Student: The target is a DUF721 domain-containing protein from Cytophagia: MDSPFKSQNSKEHARKNDSQSLKDAIESLLKVYQLESKFQESYISANWEQIVGKPISSRTTEVYVSKEKLFVNINSAPLKKELLLAKQKLIQLINQAANKEIVKDIIFL

The starting design is an 87-residue minibinder: MTELEKLVKKLHKELLKEIDKSLKELKKVGEEVKSPEAKKEAKEGIKEAKEIIEKYKKPTPKSLKIIYFLYLWIELYIDLIQIAKNN

In silico complex, binder last:
């Protein structure tokens, strides 16, 4: 539900959400260019390190996508806890890498 | 230059400003951690990020995509470090 009236109301919200407004604009523009989607679920597991970086990948023992869920096993309890709290940013990162919303939720194994 | 290309250029420039702020924040929070491994990881991530930014400074749709992905990556790592500090 992204009505055009949502953006006209929010000077105070714009000050709080300047980076989110920029993110929304960039994502909308990138959709216009229709860059090639990485559609295969195996893309995420095959490119995990490039997507999340070595600090996360070196502590990941299993990762795969099934039915729009990312299943991931992290062998560091502190990192797992941190990723649980940052789940939405991780989802956003993964989907941006794939140029498609292929992950809607993360299940930590 | 089309209106769409002008918008790409504008947003790429704005994104470069935001990512510079985020890198400064990542550097600041990375210096505050106690773990030598975490400090090294933050420092290496910042170095790699700067190399990518330099490589993709041209305001094209591809560069915008790559710099935007990097920006999201940096923001994730700032969160992870901040969460670790608060625990």
């Amino acid at each position: 539900m992204d009505s055009p009236f949502k953006s006209q109301n929010s000077k105070e919200h714009a000050r709080k959400n300047d980076s989110q407004s920029l993110k929304d604009a960039i994502e909308s523009l990138l959709k216009v260019y229709q860059l090639e989607s990485k559609f295969q679920e195996s893309y995420i597991s095959a490119n995990w390190e490039q997507i999340v970086g070595k600090p996360i990948s070196s502590r990941t023992t299993e990762v795969y996508v099934s039915k729009e869920k990312l299943f991931v096993n992290i062998n560091s309890a502190p990192l797992k806890k941190e990723l649980l709290l940052a789940k939405q940013k991780l989802i956003q990162l993964i989907n941006q890498a794939a140029n498609k919303e292929i992950v809607k939720d993360i299940i930590f194994l | 230059m089309t209106e769409l290309e002008k918008l790409v250029k504008k947003l790429h420039k704005e994104l470069l400003k935001e990512i510079d702020k985020s890198l400064k924040e990542l550097k600041k929070v990375g210096e505050e951690v106690k773990s030598p491994e975490a400090k090294k990881e933050a420092k290496e991530g910042i170095k790699e990020a700067k190399e990518i930014i330099e490589k993709y400074k041209k305001p094209t749709p591809k560069s915008l995509k790559i710099i935007y992905f990097l920006y999201l990556w940096i923001e994730l790592y700032i969160d992870l470090i901040q969460i670790a500090k608060n625990n």

How does it sit on the target?

Tutor: All structures and binding effects here are computed estimates, untested by experiment. The binder's first helix lays Leu4, Leu7, Val8, Leu11 and Leu15 against a hydrophobic stretch that includes target Ile26, Leu29, Val32 and Tyr33. In its second helix, Glu41 forms a salt bridge with target Arg59. Its third helix runs from target Tyr33, past Gln96 and Leu93, to Glu82. This design is our first incumbent, the best so far, on which mutants are built and against which they are judged.

Student: Does changing binder Leu80 to Phe improve binding?

Tutor: No, a large regression is predicted. Leu80, in the third helix, nestles against target Ile56, Glu82 and Leu83. With Phe, no reliable binding arrangement emerges, perhaps because the rigid ring is too bulky for that space.

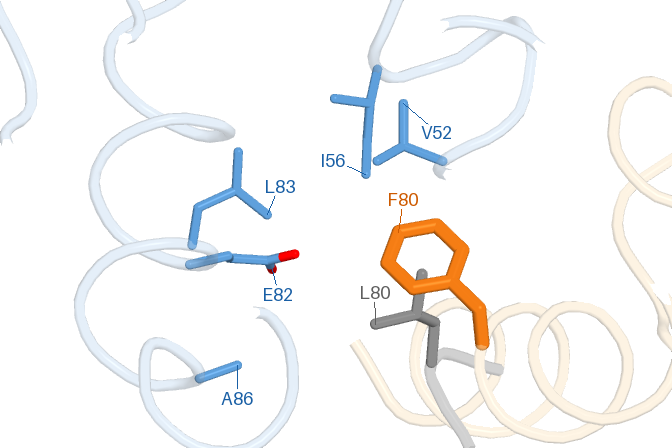
Binder Leu80 to Phe, with the old side chain gray, the new one orange, and target residues including Ile56, Glu82 and Leu83 blue. The close-ups each come from a single predicted structure, whose polar contacts are dashed; the text counts only contacts that most of the models share.

Student: True or false: binder Asp79 to Glu changes binding very little.

Tutor: True, as modelled. Both acids form a salt bridge with target Lys89, and the longer Glu also reaches target Ala86. Keeping the charge seems to preserve the interaction, while the extra reach adds little. The incumbent keeps Asp.

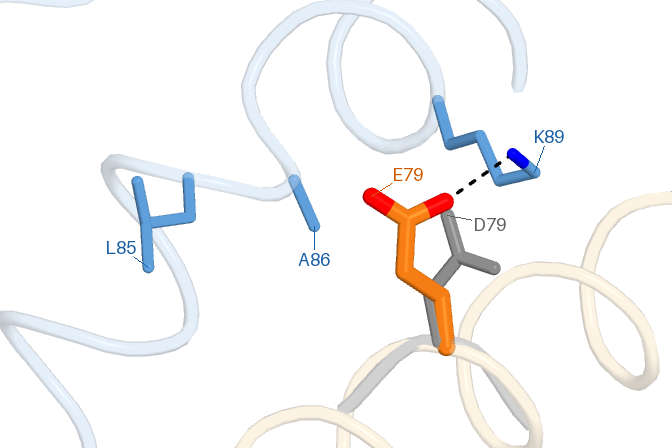
Binder Asp79 to Glu beside target Leu85, Ala86 and Lys89.

Student: Tell me plainly whether Lys65 to Ile with Leu72 to Ala helps or harms the binder.

Tutor: It greatly harms predicted binding. Lys65 hydrogen-bonds to target Asn99 and the backbone of Gln96, while Leu72 rests against target Lys23, Gln92, Leu93 and Gln96. The mutant cannot be placed with confidence. Ile lacks a hydrogen-bonding side chain and Ala fills less space, so either could be responsible.

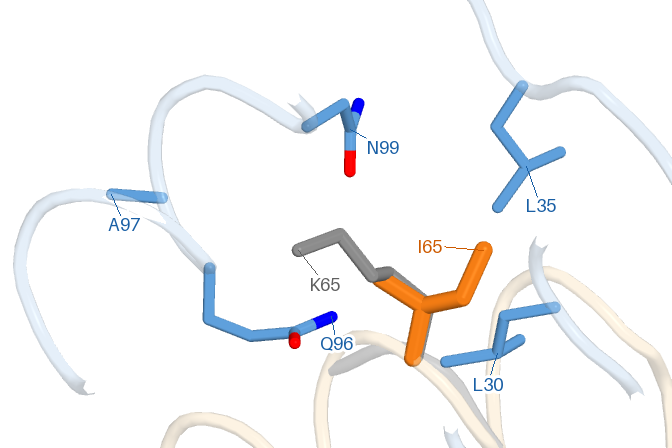
Binder Lys65 to Ile, overlaid on the incumbent's pose, near target Leu30, Gln96 and Asn99.

Student: Is the Leu4 to Glu mutant a better binder than the incumbent?

Tutor: No, it is predicted to be poorer. Leu4, early in the first helix, covers target Val32 and Tyr33, which Glu only grazes. Binder Leu72 also loses contact with target Leu93. A charged group probably suits the greasy patch less well than leucine does.

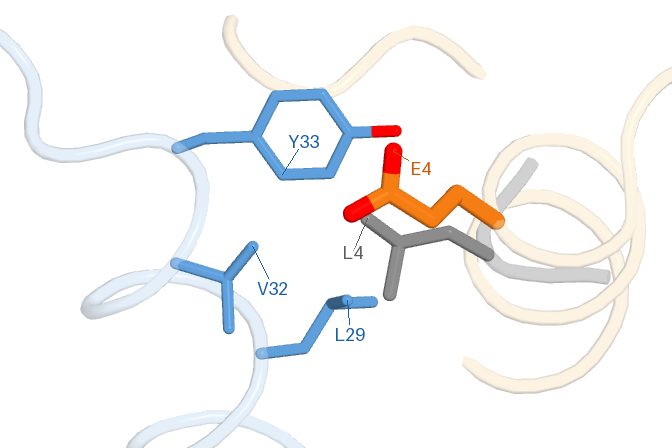
Binder Leu4 to Glu beside target Leu29, Val32 and Tyr33.

Student: Is binding lower or higher after binder Leu72 to Val and Trp73 to Met?

Tutor: Much lower, by prediction. Both original residues touch target Leu93, and Trp73 hydrogen-bonds to the backbone of target Val52. The mutant has no dependable pose. Val shortens one side chain and Met removes the other's hydrogen-bond donor, but their effects cannot be separated.

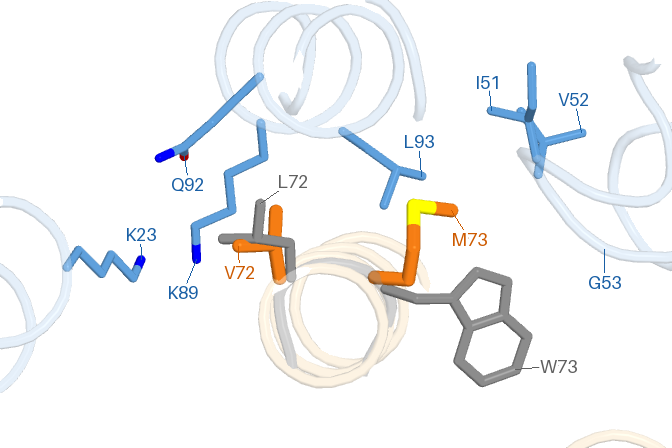
Binder Leu72 to Val and Trp73 to Met, overlaid on the incumbent's pose, near target Val52, Gln92 and Leu93.

Student: Is binder Tyr68 to Lys an improvement?

Tutor: No, it is a large computed regression. Tyr68 lies against target Lys23, Ile26 and Gln96 and hydrogen-bonds to Glu27 and Gln92. With Lys, the binder's placement becomes uncertain. Losing the broad ring while bringing a positive charge near target Lys23 may explain that.

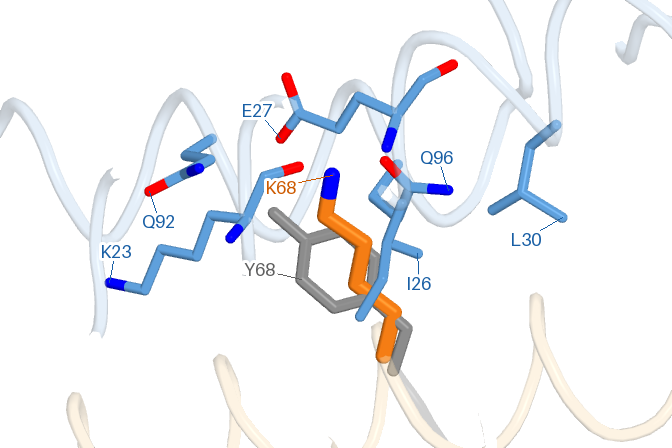
Binder Tyr68 to Lys, overlaid on the incumbent's pose, near target Lys23, Ile26 and Glu27.

Student: True or false: binder Ala84 to Glu with Asn87 to Glu makes little difference.

Tutor: False; predicted binding deteriorates. At the binder's tail, Ala84 and Asn87 only brush target Glu82 and Lys81, respectively. Glu84 skims target Arg59, and Glu87 finds no lasting partner. Binder Tyr77 loses its hold on target Val52 and Ile56, while binder Leu80 and Ile83 now meet target Leu79. The added acids may shift this end of the helix.

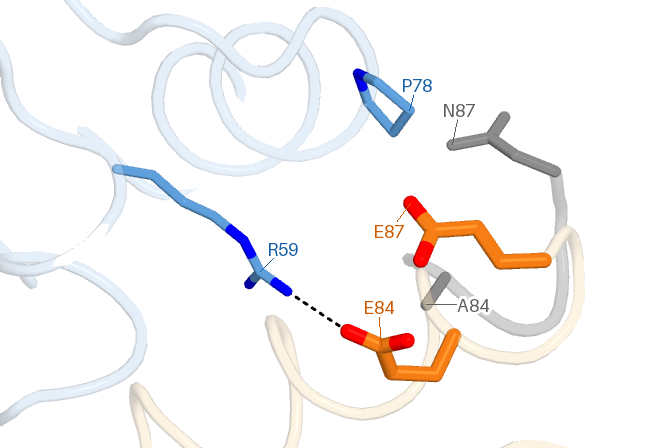
Binder Ala84 to Glu and Asn87 to Glu, with the incumbent overlaid on the new pose, near target Arg59 and Pro78.

Student: Does Leu72 to Tyr, on its own, help or harm the binder?

Tutor: It severely harms modelled binding. Leucine fits against target Gln92, Leu93 and Gln96, whereas Tyr yields no convincing complex. The ring may crowd the site. Smaller residues also fared badly here, suggesting a narrow size preference, although those came with other mutations.

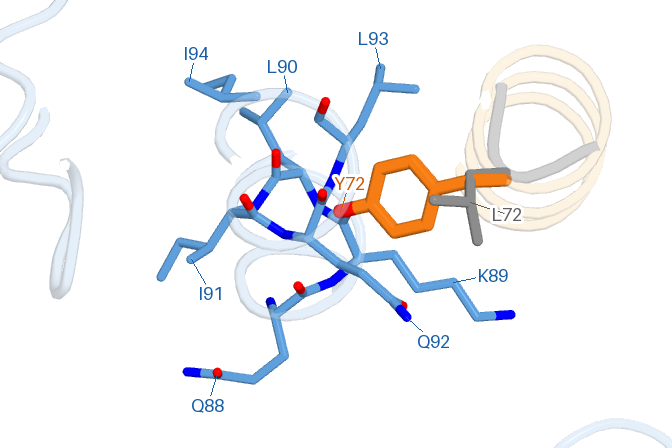
Binder Leu72 to Tyr, overlaid on the incumbent's pose, near target Lys89, Gln92 and Leu93.

Student: Does Leu76 to Tyr make a better binder?

Tutor: No, a far poorer one is expected. Leu76 only lightly touches target Ile56, Ala86, Lys89, Leu90 and Leu93, yet the mutant has no trustworthy placement. Light contact need not mean spare room: this mostly hydrophobic hollow may not admit a large ring with a polar tip.

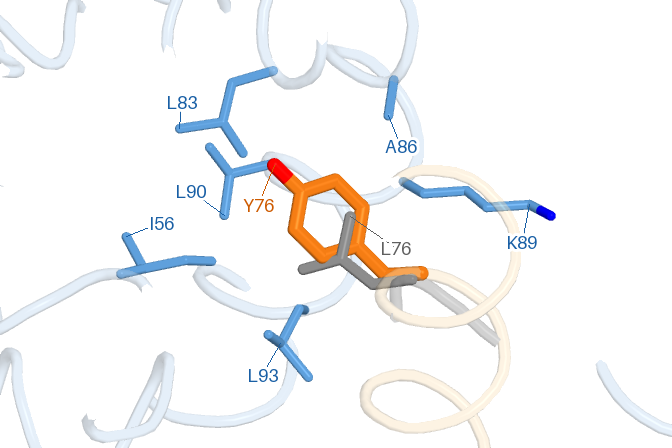
Binder Leu76 to Tyr, overlaid on the incumbent's pose, near target Ile56, Leu90 and Leu93.

Student: Is binding lower or higher with binder Glu41 to Asp and Tyr68 to Ala?

Tutor: Lower, in the prediction. Asp41 keeps the contact with target Pro55 and the salt bridge to Arg59. Ala68 gives up tyrosine's hydrogen bonds and scarcely reaches target Ile26, making it the likelier cause, though it is not isolated. Elsewhere, binder Glu37 gains a hydrogen bond to target Ser76, and binder Lys65 loses one to target Asn99.

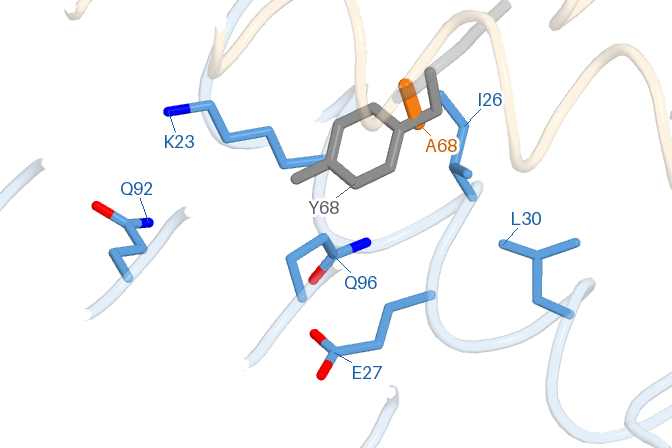
Binder Tyr68 to Ala beside target Ile26, Glu27 and Gln92.

Student: Do binder Glu18 to Ser and Leu64 to Gly improve binding?

Tutor: No, they bring a large predicted regression. Glu18 leans on target Leu22, and Leu64 on target Ile26 and Leu30. With both shortened, no clear pose remains. Glycine removes hydrophobic surface and may loosen the third helix, but Ser could contribute too.

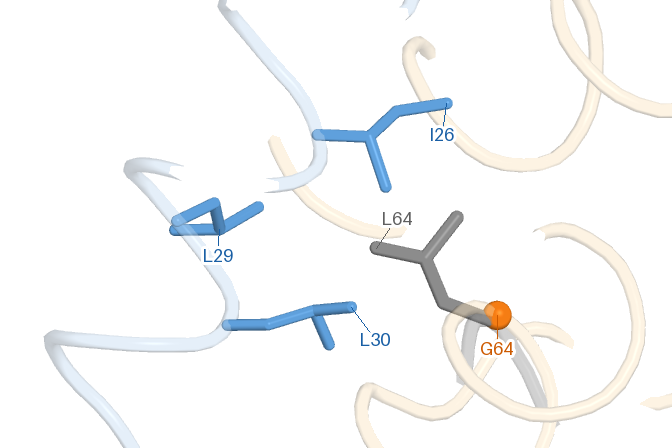
Binder Leu64 to Gly, overlaid on the incumbent's pose, near target Ile26, Leu29 and Leu30.

Student: True or false: binder Tyr77 to Leu with Asp79 to Leu hardly changes binding.

Tutor: False; computed binding deteriorates sharply. Tyr77 hydrogen-bonds to the backbone of target Val52 and touches Pro55 and Ile56, while Asp79 pairs with target Lys89. Leucine can supply neither polar interaction, which may be why this double mutant lacks a reliable pose.

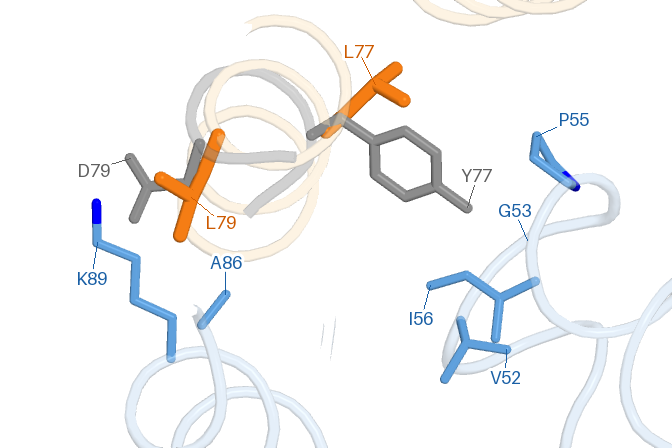
Binder Tyr77 to Leu and Asp79 to Leu, overlaid on the incumbent's pose, near target Val52, Pro55 and Lys89.

Student: Plainly, do Leu4 to Lys and Tyr68 to Lys help or harm the binder?

Tutor: They harm predicted binding greatly. The leucine facing target Val32 and Tyr33 goes, as does the tyrosine bonded to target Glu27, and the complex becomes uncertain. Lys68 alone already has that effect, so this says little about Lys4.

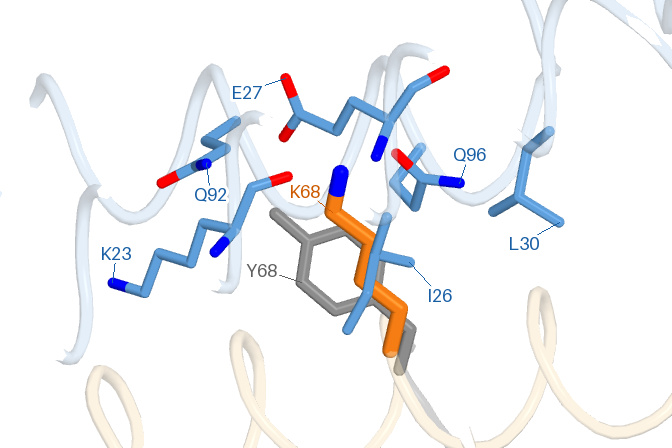
Binder Tyr68 to Lys from the double mutant, overlaid on the incumbent's pose, near target Lys23, Glu27 and Gln96.

Student: Is the mutant with Leu11 to Met and Asn87 to Asp a better binder?

Tutor: No, it is modelled as far poorer. Leu11 sits against target Ala25, Ile26 and Leu29, while Asn87 hardly meets the target. No credible pose remains. Flexible Met may fit less snugly, or the added acid may be unwelcome, but the contacts do not explain so large a loss.

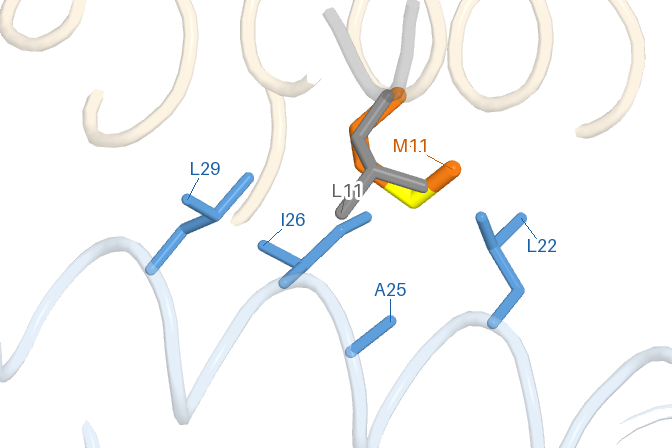
Binder Leu11 to Met beside target Ala25, Ile26 and Leu29.

Student: Is binding lower or higher after binder Phe69 to Val?

Tutor: Much higher, by prediction. In the third helix, Phe69 touches target Ile51, Leu93, Gln96 and Ala97. Val keeps only Gln96 and Ala97, and binder Lys65 gains a hydrogen bond to target Gln96. The smaller side chain may let the helix settle more comfortably despite touching less. This mutant becomes the incumbent, so Val69 carries forward.

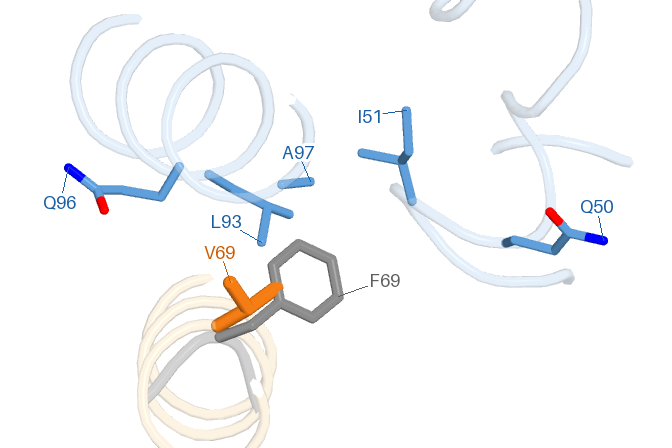
Binder Phe69 to Val beside target Ile51, Leu93, Gln96 and Ala97.

Student: Does binder Val8 to Lys improve on that?

Tutor: No, a regression is predicted. Val8 contacts target Leu29 and Tyr33, but Lys retains only Tyr33. Binder Leu64 picks up target Leu29, while binder Tyr68 loses its hydrogen bond to target Gln92. A compact hydrophobic residue seems to suit position 8 better.

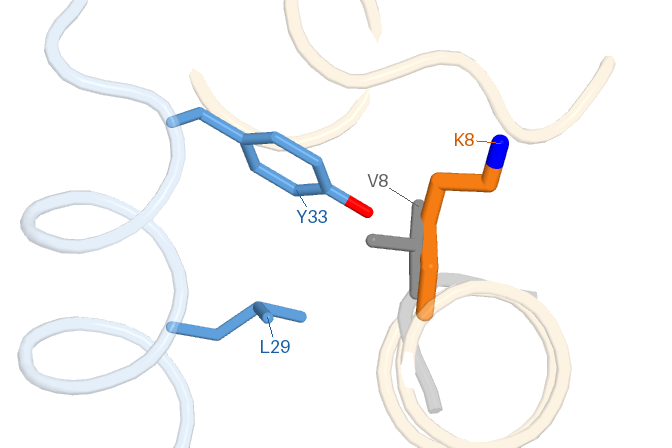
Binder Val8 to Lys beside target Leu29 and Tyr33.

Student: True or false: binder Val69 to Ile with Ala84 to Glu changes binding very little.

Tutor: False; modelled binding deteriorates greatly. Ile69 keeps target Gln96 but loses Ala97, and Glu84 gives up alanine's contact with target Glu82. Binder Asp79 now lies near that same target acid, inviting repulsion. Binder Tyr77 loses target Val52 and Ile56, as in the earlier Glu84 mutant, so Ile cannot be assigned all the blame.

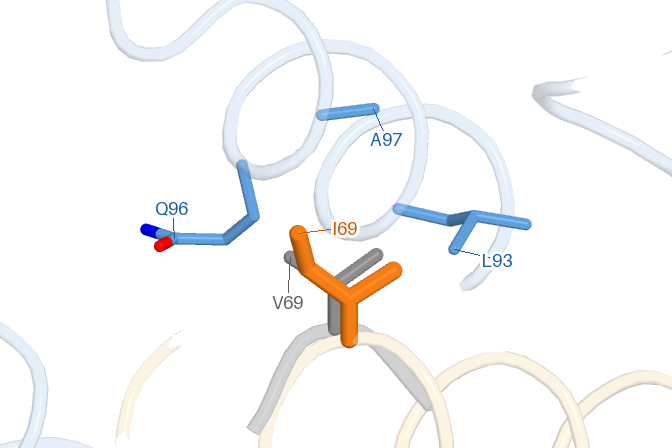
Binder Val69 to Ile beside target Leu93, Gln96 and Ala97.

Student: Do Glu5 to Asp and Leu11 to Pro help or harm the binder?

Tutor: They do great harm to expected binding. Asp5 loses a faint contact with target Tyr33, and Pro11 keeps target Leu29 but loses Ala25 and Ile26. Binder Leu4 and Val8 also shed contacts. Proline lacks the backbone hydrogen-bond donor that helices rely on, so it plausibly distorts the first helix, though it is not tested alone.

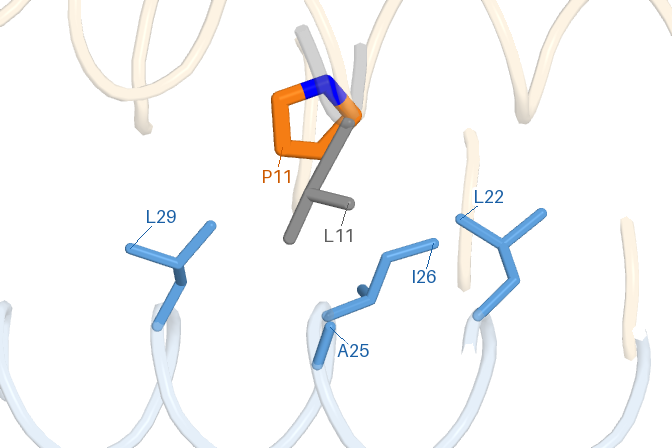
Binder Leu11 to Pro beside target Ala25, Ile26 and Leu29.

Student: Is the mutant with Leu7 to Glu and Trp73 to Arg a better binder than the incumbent?

Tutor: Yes, it is predicted to be far better. Glu7 touches target Leu29, as leucine did. Arg73 trades tryptophan's hydrogen bond to the backbone of target Val52 for bonds to the backbone of Gln50 and Ile51, while lying against Val52, Gly53 and Leu93. Its long stem and hydrogen-donating tip seem suited to reaching those carbonyls, although neither mutation can take sole credit.

Elsewhere the picture is mixed. Binder Glu48 gains a bond to the backbone of target Lys54, but binder Lys65 and Tyr68 lose bonds to target Gln96 and Gln92, and binder Glu41 and Glu48 approach target acids. Both mutations are kept.

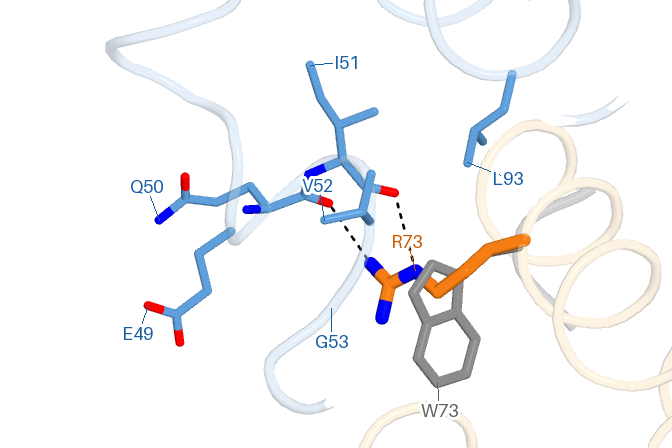
Binder Trp73 to Arg beside target Gln50, Ile51, Val52 and Leu93.

Student: Which design is best overall?

Tutor: The one combining Leu7 to Glu, Phe69 to Val and Trp73 to Arg, which is predicted to bind far better than the start and has a confidently modelled interface: MTELEKEVKKLHKELLKEIDKSLKELKKVGEEVKSPEAKKEAKEGIKEAKEIIEKYKKPTPKSLKIIYVLYLRIELYIDLIQIAKNN

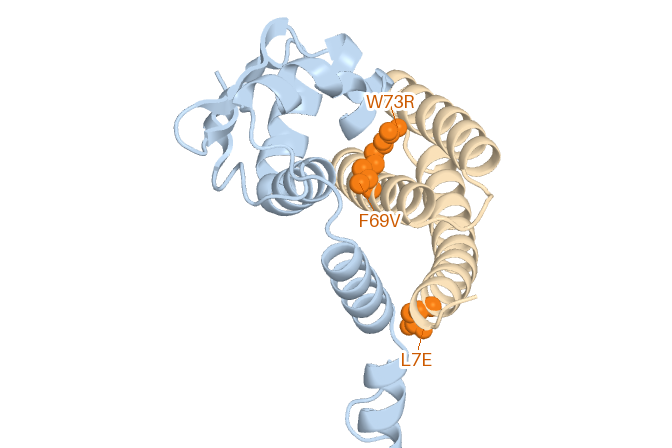
The whole final complex, with the target pale blue, the binder pale orange, and binder Glu7, Val69 and Arg73 as orange spheres.

Student: What does this target want from a binder?

Tutor: The predictions favor a third helix with closely sized hydrophobic side chains: Val at 69 and Leu at 72, 76 and 80. An aromatic ring does much worse at each. They also favor Tyr68, which combines packing with a hydrogen bond to target Glu27, and accept either acid at 79 opposite target Lys89. Paired mutations give less direct support to binder Leu64 for packing, and to Lys65, Arg73 and Tyr77 for hydrogen bonds to the target's backbone.

On the binder's first helix, they favor hydrophobic Leu4, Val8 and probably Leu11, while position 7 can carry Glu, at least alongside Arg73. They argue against Glu at 4 and Lys at 8 or 68 and, more tentatively, against proline or glycine at the helical contact positions 11 and 64, and extra acids at the binder's tail.